Engineer: What surface of the target does this antibody Fv cover?

Analyst: The target is UPF0235 protein Mia14_0446, and the Fv covers a face of beta strands and adjoining loops, where lysines and an arginine lie among hydrophobic side chains. All structures here are generated by a model, and the effects on binding are predicted from them, not measured.

Engineer: The target sequence is: MKILVSVIPNSRKSEVIKISDSSFKVKVDAPPVEGKANSRLITILSDYFNVPKSSITIVKGSLSKRKVIEIDDNILNK

The starting Fv is: VH: QVQLQESGPGLVKPSQTLSLTCSFSGFSLSTDDLEFGWIRQPSGKGLEWLAHIDYDDDKYYNPSLKSRLTISKDTSKNQVSLKITSVTAADTAVYFCAHFGDIPLFIEYWGQGTLVTVSS VL: DIQMTQSTSSLSASVGDRVTITCRASQSIDFLLNWYQQKPGKAVKLLIYYLSNLQSGVPSRFSGSGSGTDYTLTISSLQQEDFATYFCQQEDDDIWTFGQGTKLEIK

Backbone model:
Amino acid sequence: MKILVSVIPNSRKSEVIKISDSSFKVKVDAPPVEGKANSRLITILSDYFNVPKSSITIVKGSLSKRKVIEIDDNILNK
Amino acid sequence: QVQLQESGPGLVKPSQTLSLTCSFSGFSLSTDDLEFGWIRQPSGKGLEWLAHIDYDDDKYYNPSLKSRLTISKDTSKNQVSLKITSVTAADTAVYFCAHFGDIPLFIEYWGQGTLVTVSS
Amino acid sequence: DIQMTQSTSSLSASVGDRVTITCRASQSIDFLLNWYQQKPGKAVKLLIYYLSNLQSGVPSRFSGSGSGTDYTLTISSLQQEDFATYFCQQEDDDIWTFGQGTKLEIK
Repeated sequence: MKILVSVIPNSRKSEVIKISDSSFKVKVDAPPVEGKANSRLITILSDYFNVPKSSITIVKGSLSKRKVIEIDDNILNK
Repeated sequence: QVQLQESGPGLVKPSQTLSLTCSFSGFSLSTDDLEFGWIRQPSGKGLEWLAHIDYDDDKYYNPSLKSRLTISKDTSKNQVSLKITSVTAADTAVYFCAHFGDIPLFIEYWGQGTLVTVSS
Repeated sequence: DIQMTQSTSSLSASVGDRVTITCRASQSIDFLLNWYQQKPGKAVKLLIYYLSNLQSGVPSRFSGSGSGTDYTLTISSLQQEDFATYFCQQEDDDIWTFGQGTKLEIK
């Protein structure tokens, strides 16, 4: 499953806002230092979808506010 | 009740700078909703994206036109502006102001467009 | 840059017809395709975002589908008000590109 995520870094708290079944706005409570914000984003999505962090991959836009994220569908079947 | 209204000069002489302004209203004034851009359409032709400005004023330009374009946003006046330097007849088009969608950016709302003609 | 091609520039159909408009990307764009409607003298309107999601206020006779490089907009039963030009669009690496447009003419 692939989803689109727009990241807003430096938020006071994390929040996932669903825009559609395949698109989300995510407020990340970490600085826009690339490694920290991306790692925190994966954790936030792991909690939101109730899936392991290892099932979540940034497949496009690692350096962008706009990211394509892949979530392993085999895990979602459980 | 989202509204976008373009204002432009109508006629511009070659080599001059084309200046366009877009007034916007009906948006939430949160920084997340203040993402705008410009698209143009020459007569009888397709759509060409020109520029985009993010909520935090990051700017993106069409690479083929980048050296001639400047986008800016003034939230105190509810305006987005575009300048195109050194215009030629090839810049004759209808110019649209646009509001880009939440994620990823699709063009959610378009203005009605304003015609700009570049003529001697 | 990813190029978008709408190979049909003009299409004629009658009210009630099922109409399919095609768009091809030079590379895979997954579900990241949007469709717009432009009527003469009117503002351009978003119809469909991210492959198949209808924008608010768009009639359910409009649908989008496709995968990889090949995408379609379908109008299941053409209405008089559907006479317009239709554009596909995608965004990749902060560059927005449009297809050339398909003009739908009603006989």

I mark heavy and light chain residues H: and L:, leaving target residues unprefixed. Numbering is sequential along each chain.

The first trial makes H:D54Q and L:D94E. H:Asp54 forms salt bridges with Lys65 and Arg66, and L:Asp94 with Arg66. I need a binder at least as good as the parent sequence, our best so far. Does this clear that bar?

Analyst: Yes, it roughly matches it in predicted binding, so the parent sequence stays. H:Gln54 hydrogen-bonds to Lys65 and L:Glu94 to Ser64. Elsewhere, H:Asp33 pairs with Lys25 and H:Tyr55 rests against Lys65, perhaps offsetting the lost bridges.

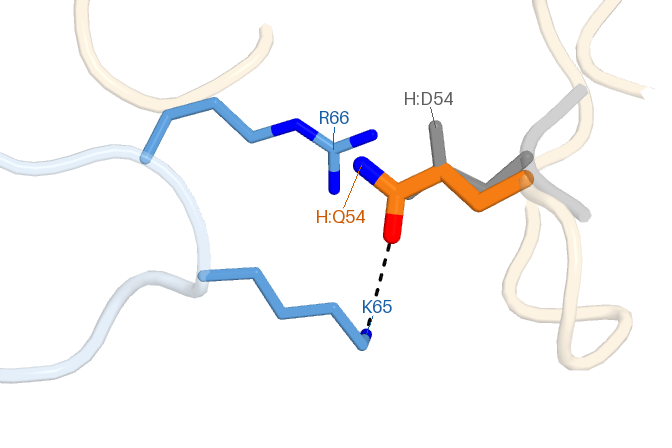
H:D54Q beside Lys65 and Arg66, with the old side chain gray, the new one orange and target residues blue. The close-ups each come from a single predicted structure, whose polar contacts are dashed; the text goes by what most predictions agree on, which may be fewer bonds.

Engineer: H:Tyr60 grazes Arg66, and H:Leu105 packs against it. How does binding shift, if at all, with H:Y60H and H:L105P?

Analyst: Predicted binding hardly shifts, and neither change is kept. H:His60 has no lasting contact, H:Pro105 just brushes Leu4, and H:Tyr55 settles against Lys65. Neither original side chain seems essential here.

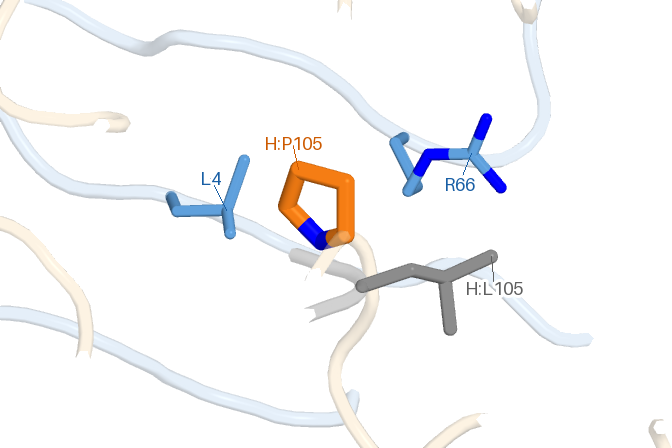
H:L105P with the target's Leu4 and Arg66.

Engineer: H:Asp102 lies against Ile19 and Lys25, forming a salt bridge with the latter, while L:Asp30 pairs with Lys2. True or false: with H:D102V and L:D30Y, the Fv no longer binds as well.

Analyst: False; it is predicted to bind about as well, and the parent sequence stands. H:Val102 keeps the Ile19 contact, and L:Tyr30 lies against Lys2, Lys60 and Val68. New packing may balance the lost charge pairs.

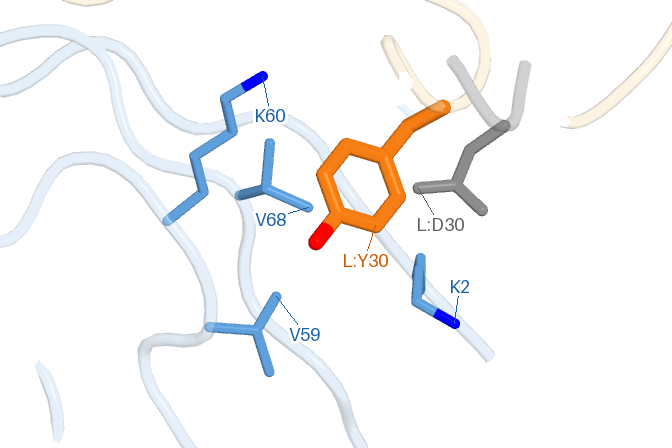
L:D30Y among the target's Lys2, Val59, Lys60 and Val68.

Engineer: H:Asp58 bridges to Lys65, and L:Leu32 sits against Leu4. Suppose I say H:D58Q with L:L32Y impairs recognition. True?

Analyst: True, predicted recognition is impaired, so both are dropped. The model cannot place this variant reliably, leaving no contacts to explain why. Tyrosine might be too bulky beside Leu4, or the lost charge might matter.

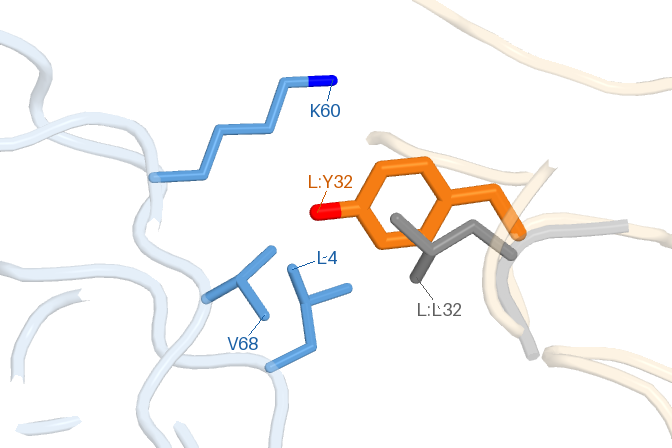
L:L32Y near the target's Leu4, Lys60 and Val68.

Engineer: Imagine only L:D30Y and L:N53R. L:Asp30 pairs with Lys2, and L:Asn53 has no consistent partner. How does affinity compare?

Analyst: Predicted affinity is higher, and this becomes the parent sequence. L:Tyr30 packs against Lys2, Val59 and Lys60, and L:Arg53 hydrogen-bonds to Ser22, although H:Asp54 loses Arg66 and H:Ile103 loses Phe24. An aromatic ring can lie along lysine's hydrocarbon stem. Since L:D30Y only tied alongside H:D102V, either the arginine helps or that valine masked a gain.

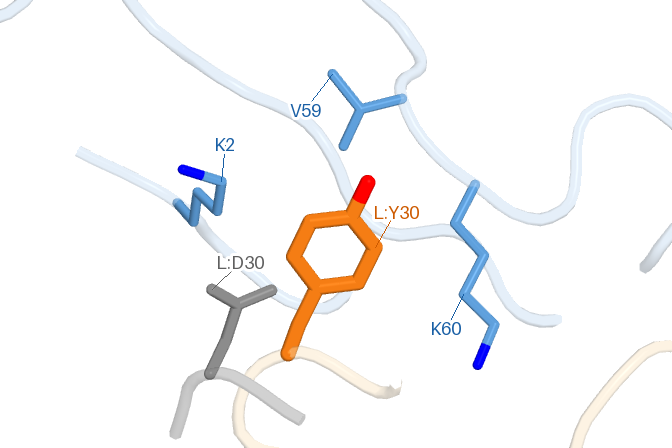
L:D30Y with the target's Lys2, Val59 and Lys60.

Engineer: H:Asp54 now bridges to Lys65, and H:Ile103 contacts Leu4, Ser6 and Ser23. Does H:D54W with H:I103Y at least match the new parent sequence?

Analyst: No, it is predicted to fall far short and is discarded. No dependable bound arrangement emerges. Large rings may crowd the strands, and tryptophan also removes a charge partner for Lys65.

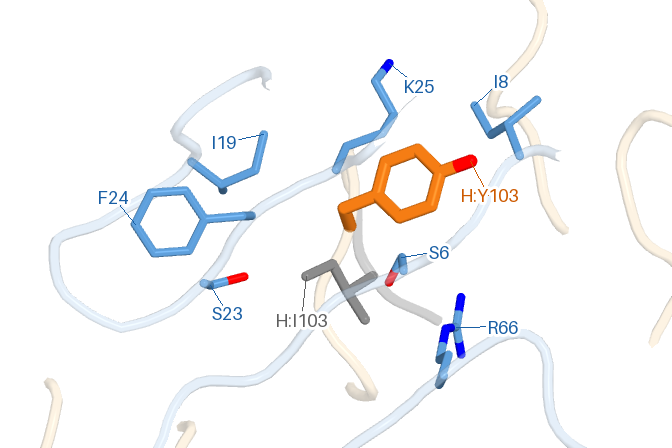
H:I103Y amid target residues including Ser6, Ser23, Lys25 and Arg66.

Engineer: H:Tyr55 rests on Ile8, while L:Asp94 hydrogen-bonds to Ser64 and bridges to Arg66. Does binding shift with H:Y55F and L:D94R?

Analyst: It shifts downward in the prediction, so neither stays. H:Phe55 still meets Ile8, but L:Arg94 brings positive charge close to Lys65 and Arg66. Repulsion is a plausible cause, though other pairings also rearrange: Arg66 loses L:Glu91 and gains H:Glu35.

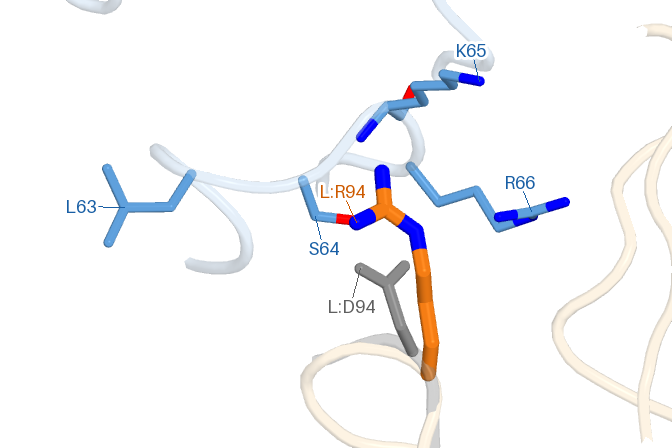
L:D94R beside the target's Leu63, Ser64, Lys65 and Arg66.

Engineer: H:D54E and H:I103V alter the aspartate facing Lys65 and the isoleucine against Leu4, Ser6 and Ser23. True or false: this binds less well.

Analyst: True, modelled binding is weaker, and the parent sequence stays. H:Glu54 retains the bridge, and H:Val103 touches Leu4, Ser6 and Lys25. Salt bridges reshuffle, H:Asp102 loses a backbone hydrogen bond with Lys25, and H:Pro104 leaves Arg66. Even these conservative changes may reseat CDR-H3, but the contacts give no clear cause.

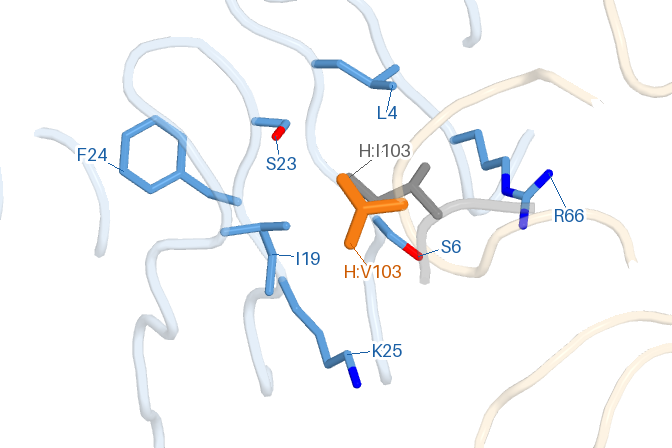
H:I103V with target residues including Leu4, Ser6, Ser23 and Lys25.

Engineer: L:Ile29 only skims Lys60, while L:Leu32 contacts Leu4 and Val68. Is it true that L:I29L with L:L32D impairs recognition?

Analyst: Yes, recognition is expected to suffer, and the pair is rejected. The variant's placement is uncertain, but a carboxylate against those hydrophobic residues would probably shed water without adequate compensation.

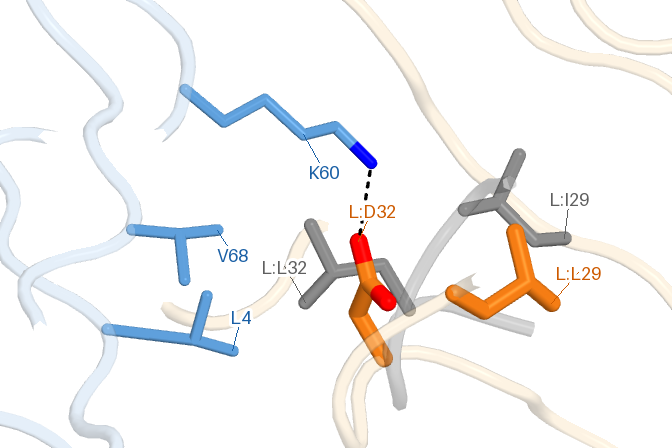
L:L32D and L:I29L with the target's Leu4, Lys60 and Val68.

Engineer: H:Pro104 leans on Arg66, and L:Asp92 both packs and forms a salt bridge with Lys60. Picture H:P104Y with L:D92Y. How does affinity compare?

Analyst: Computed affinity is much lower, so neither is kept. There is no trustworthy pose to inspect. Losing proline's constraint on the loop, losing the charge pair or adding bulk could each contribute.

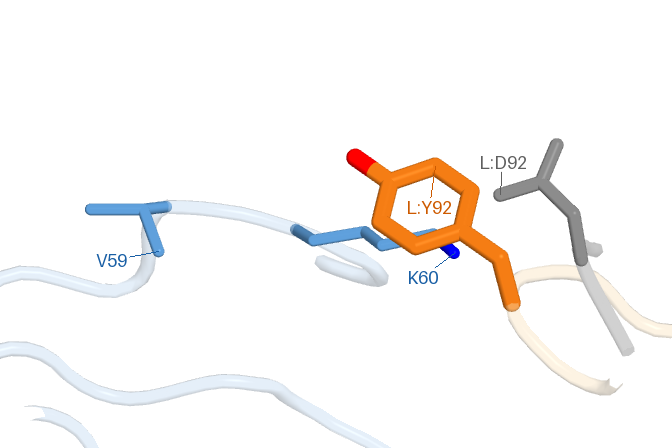
L:D92Y laid onto the parent sequence's pose, beside the target's Val59 and Lys60.

Engineer: L:L32Y and L:R53S replace the leucine against Leu4 and Val68 and the arginine bonded to Ser22. Does this clear the bar set by the parent sequence?

Analyst: No, predicted binding falls far below it, and both are dropped. The model finds no convincing complex. L:L32Y appears in an earlier loss too, suggesting a poor fit, while serine may be too short to reach Ser22.

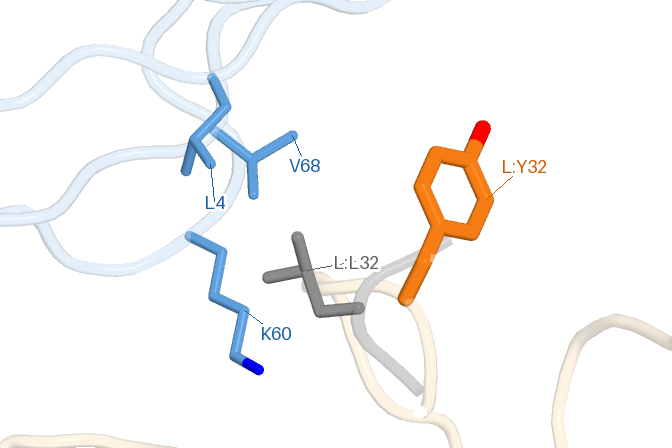
L:L32Y overlaid on the parent sequence's pose, with the target's Leu4, Lys60 and Val68.

Engineer: From those same contacts, how does binding shift with L:L32D and L:R53K?

Analyst: Sharply downward in the prediction, so the parent sequence holds. Again the geometry is unresolved. Lysine preserves the positive charge, which casts suspicion on aspartate at the hydrophobic patch, although lysine may not reproduce arginine's hydrogen bonding.

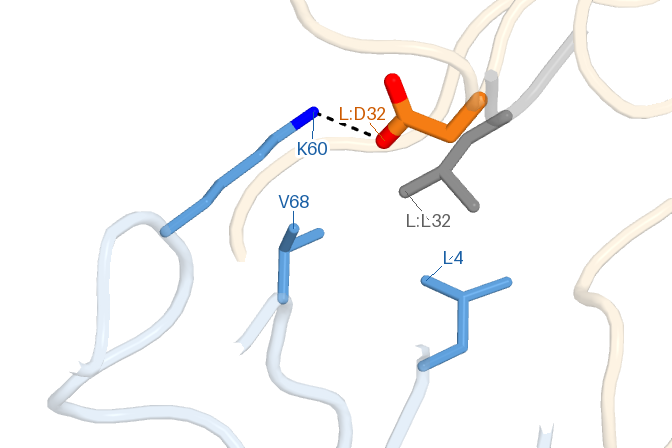
L:L32D facing the target's Leu4, Lys60 and Val68.

Engineer: H:Leu105 now touches Leu4 and Arg66, and L:Leu32 touches Leu4 and Val68. True or false: with H:L105P and L:L32F, the Fv no longer binds as well.

Analyst: True, it is predicted to bind far less well and is set aside. No reliable contacts are available. Proline was tolerated in an earlier background, so I suspect phenylalanine: this spot may need leucine's shape as well as its hydrophobicity.

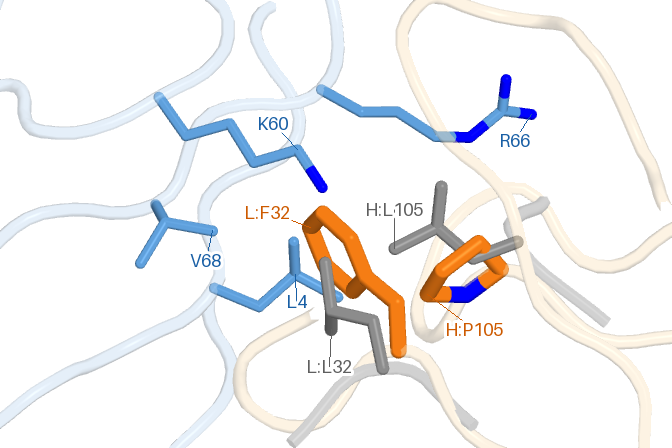
L:L32F and H:L105P with the target's Leu4, Lys60, Arg66 and Val68.

Engineer: L:Tyr30 lies against Lys2, Val59 and Lys60, and L:Glu91 pairs with Arg66. Take the statement that L:Y30R with L:E91M impairs recognition. True?

Analyst: True, and severely in the prediction; neither is retained. The bound structure is uncertain, but adding a positive charge and removing a negative one probably suits this basic surface poorly.

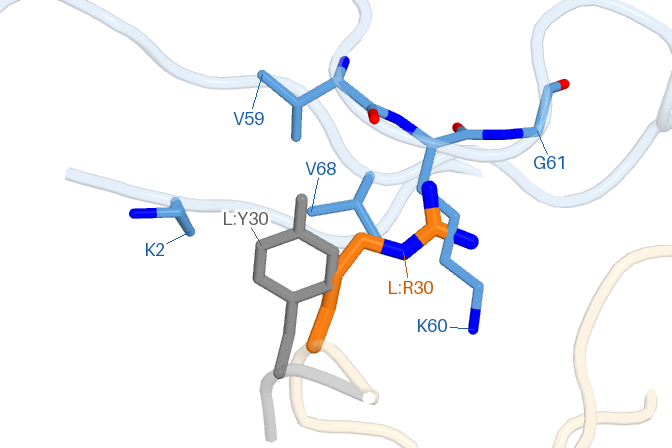
L:Y30R laid onto the parent sequence's pose, near the target's Lys2, Val59, Lys60, Gly61 and Val68.

Engineer: Imagine H:D56E and L:Y30N, replacing an aspartate paired with Lys65 and that same tyrosine. How does affinity compare?

Analyst: Expected affinity is lower, so the parent sequence remains. Without a credible pose, I can only suggest that asparagine lacks the ring's packing surface, or that the longer glutamate fits less well.

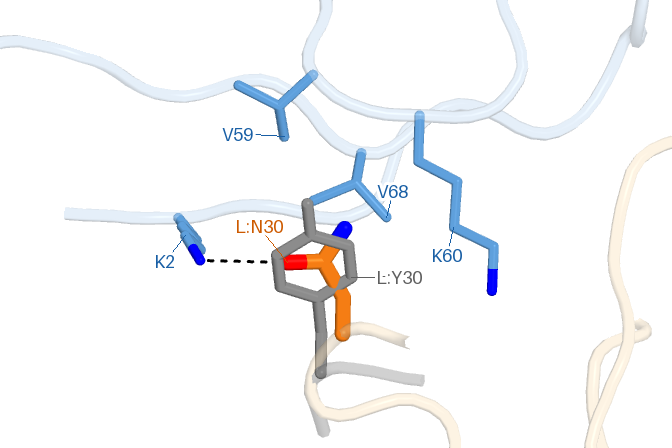
L:Y30N with the target's Lys2, Val59, Lys60 and Val68.

Engineer: H:Leu105 packs against Leu4 and Arg66, and L:Asp94 bonds to Ser64 and Arg66. Is a variant with H:L105T and L:D94Q at least as good as the parent sequence?

Analyst: Yes, it far surpasses it in predicted binding, and both changes are kept. H:Thr105 only brushes Leu4 and Arg66, as L:Gln94 does Lys65 and Arg66. H:Ile103 gains packing against Lys25 and Arg66, and L:Tyr30 reaches Val68. Meanwhile H:Tyr55 leaves Ile8, and H:Asp56 and H:Asp58 lose their Lys65 bridges. The changes may let other residues settle better, but the contacts do not readily explain so large a gain, and neither change can take sole credit.

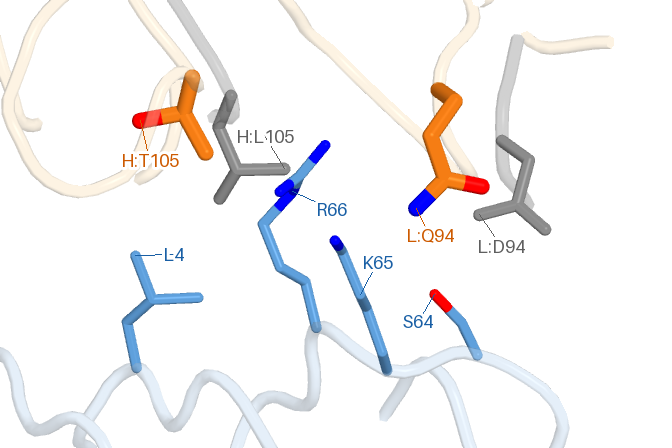
H:L105T and L:D94Q with the target's Leu4, Ser64, Lys65 and Arg66.

Engineer: Which design is best overall?

Analyst: That last one, carrying L:D30Y, L:N53R, H:L105T and L:D94Q. It is predicted to bind far better than the start, with moderate confidence in the modelled interface.

Its sequence is: VH: QVQLQESGPGLVKPSQTLSLTCSFSGFSLSTDDLEFGWIRQPSGKGLEWLAHIDYDDDKYYNPSLKSRLTISKDTSKNQVSLKITSVTAADTAVYFCAHFGDIPTFIEYWGQGTLVTVSS VL: DIQMTQSTSSLSASVGDRVTITCRASQSIYFLLNWYQQKPGKAVKLLIYYLSRLQSGVPSRFSGSGSGTDYTLTISSLQQEDFATYFCQQEDDQIWTFGQGTKLEIK

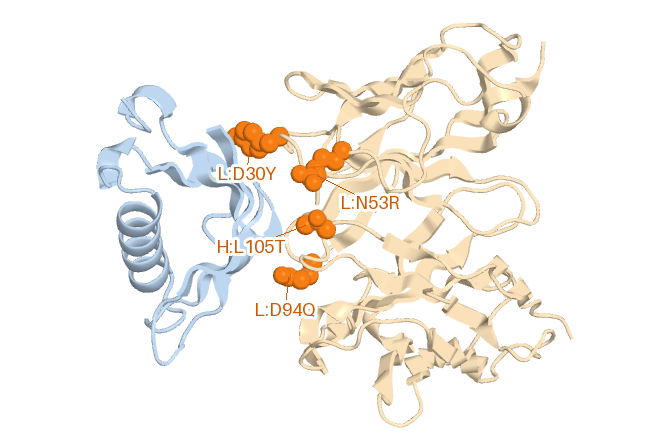
The final complex, with the target pale blue, the binder pale orange and side chains that differ from the start as orange spheres.

Engineer: What does this target want from a binder?

Analyst: The predictions favor close packing on the strands, supported by well-placed acids. L:Phe31, L:Leu32, L:Tyr50 and H:Ile103 gather around Leu4, while H:Pro104 rests against Arg66. L:Tyr30 spreads across Lys2, Val59, Lys60 and Val68 and hydrogen-bonds to the Val59 backbone. The salt bridges join H:Asp32 to Lys25, H:Asp54 to Lys65, L:Glu91 to Arg66 and L:Asp92 to Lys60. More bridges are not automatically better: the best design gives some up, with neutral polar residues at H:105 and L:94. It also carries L:Arg53, though that is not among its main contacts.

Because the changes come in pairs, preferences at single positions remain inferences. Still, the predictions favor tyrosine at L:30, leucine at L:32 and the isoleucine and proline at H:103 and H:104. They argue against rings or charge at L:32, bulky aromatics at H:103 and H:104, removing the acids at L:91 and L:92, and placing positive charge at L:30 or L:94, next to the target's own basic residues.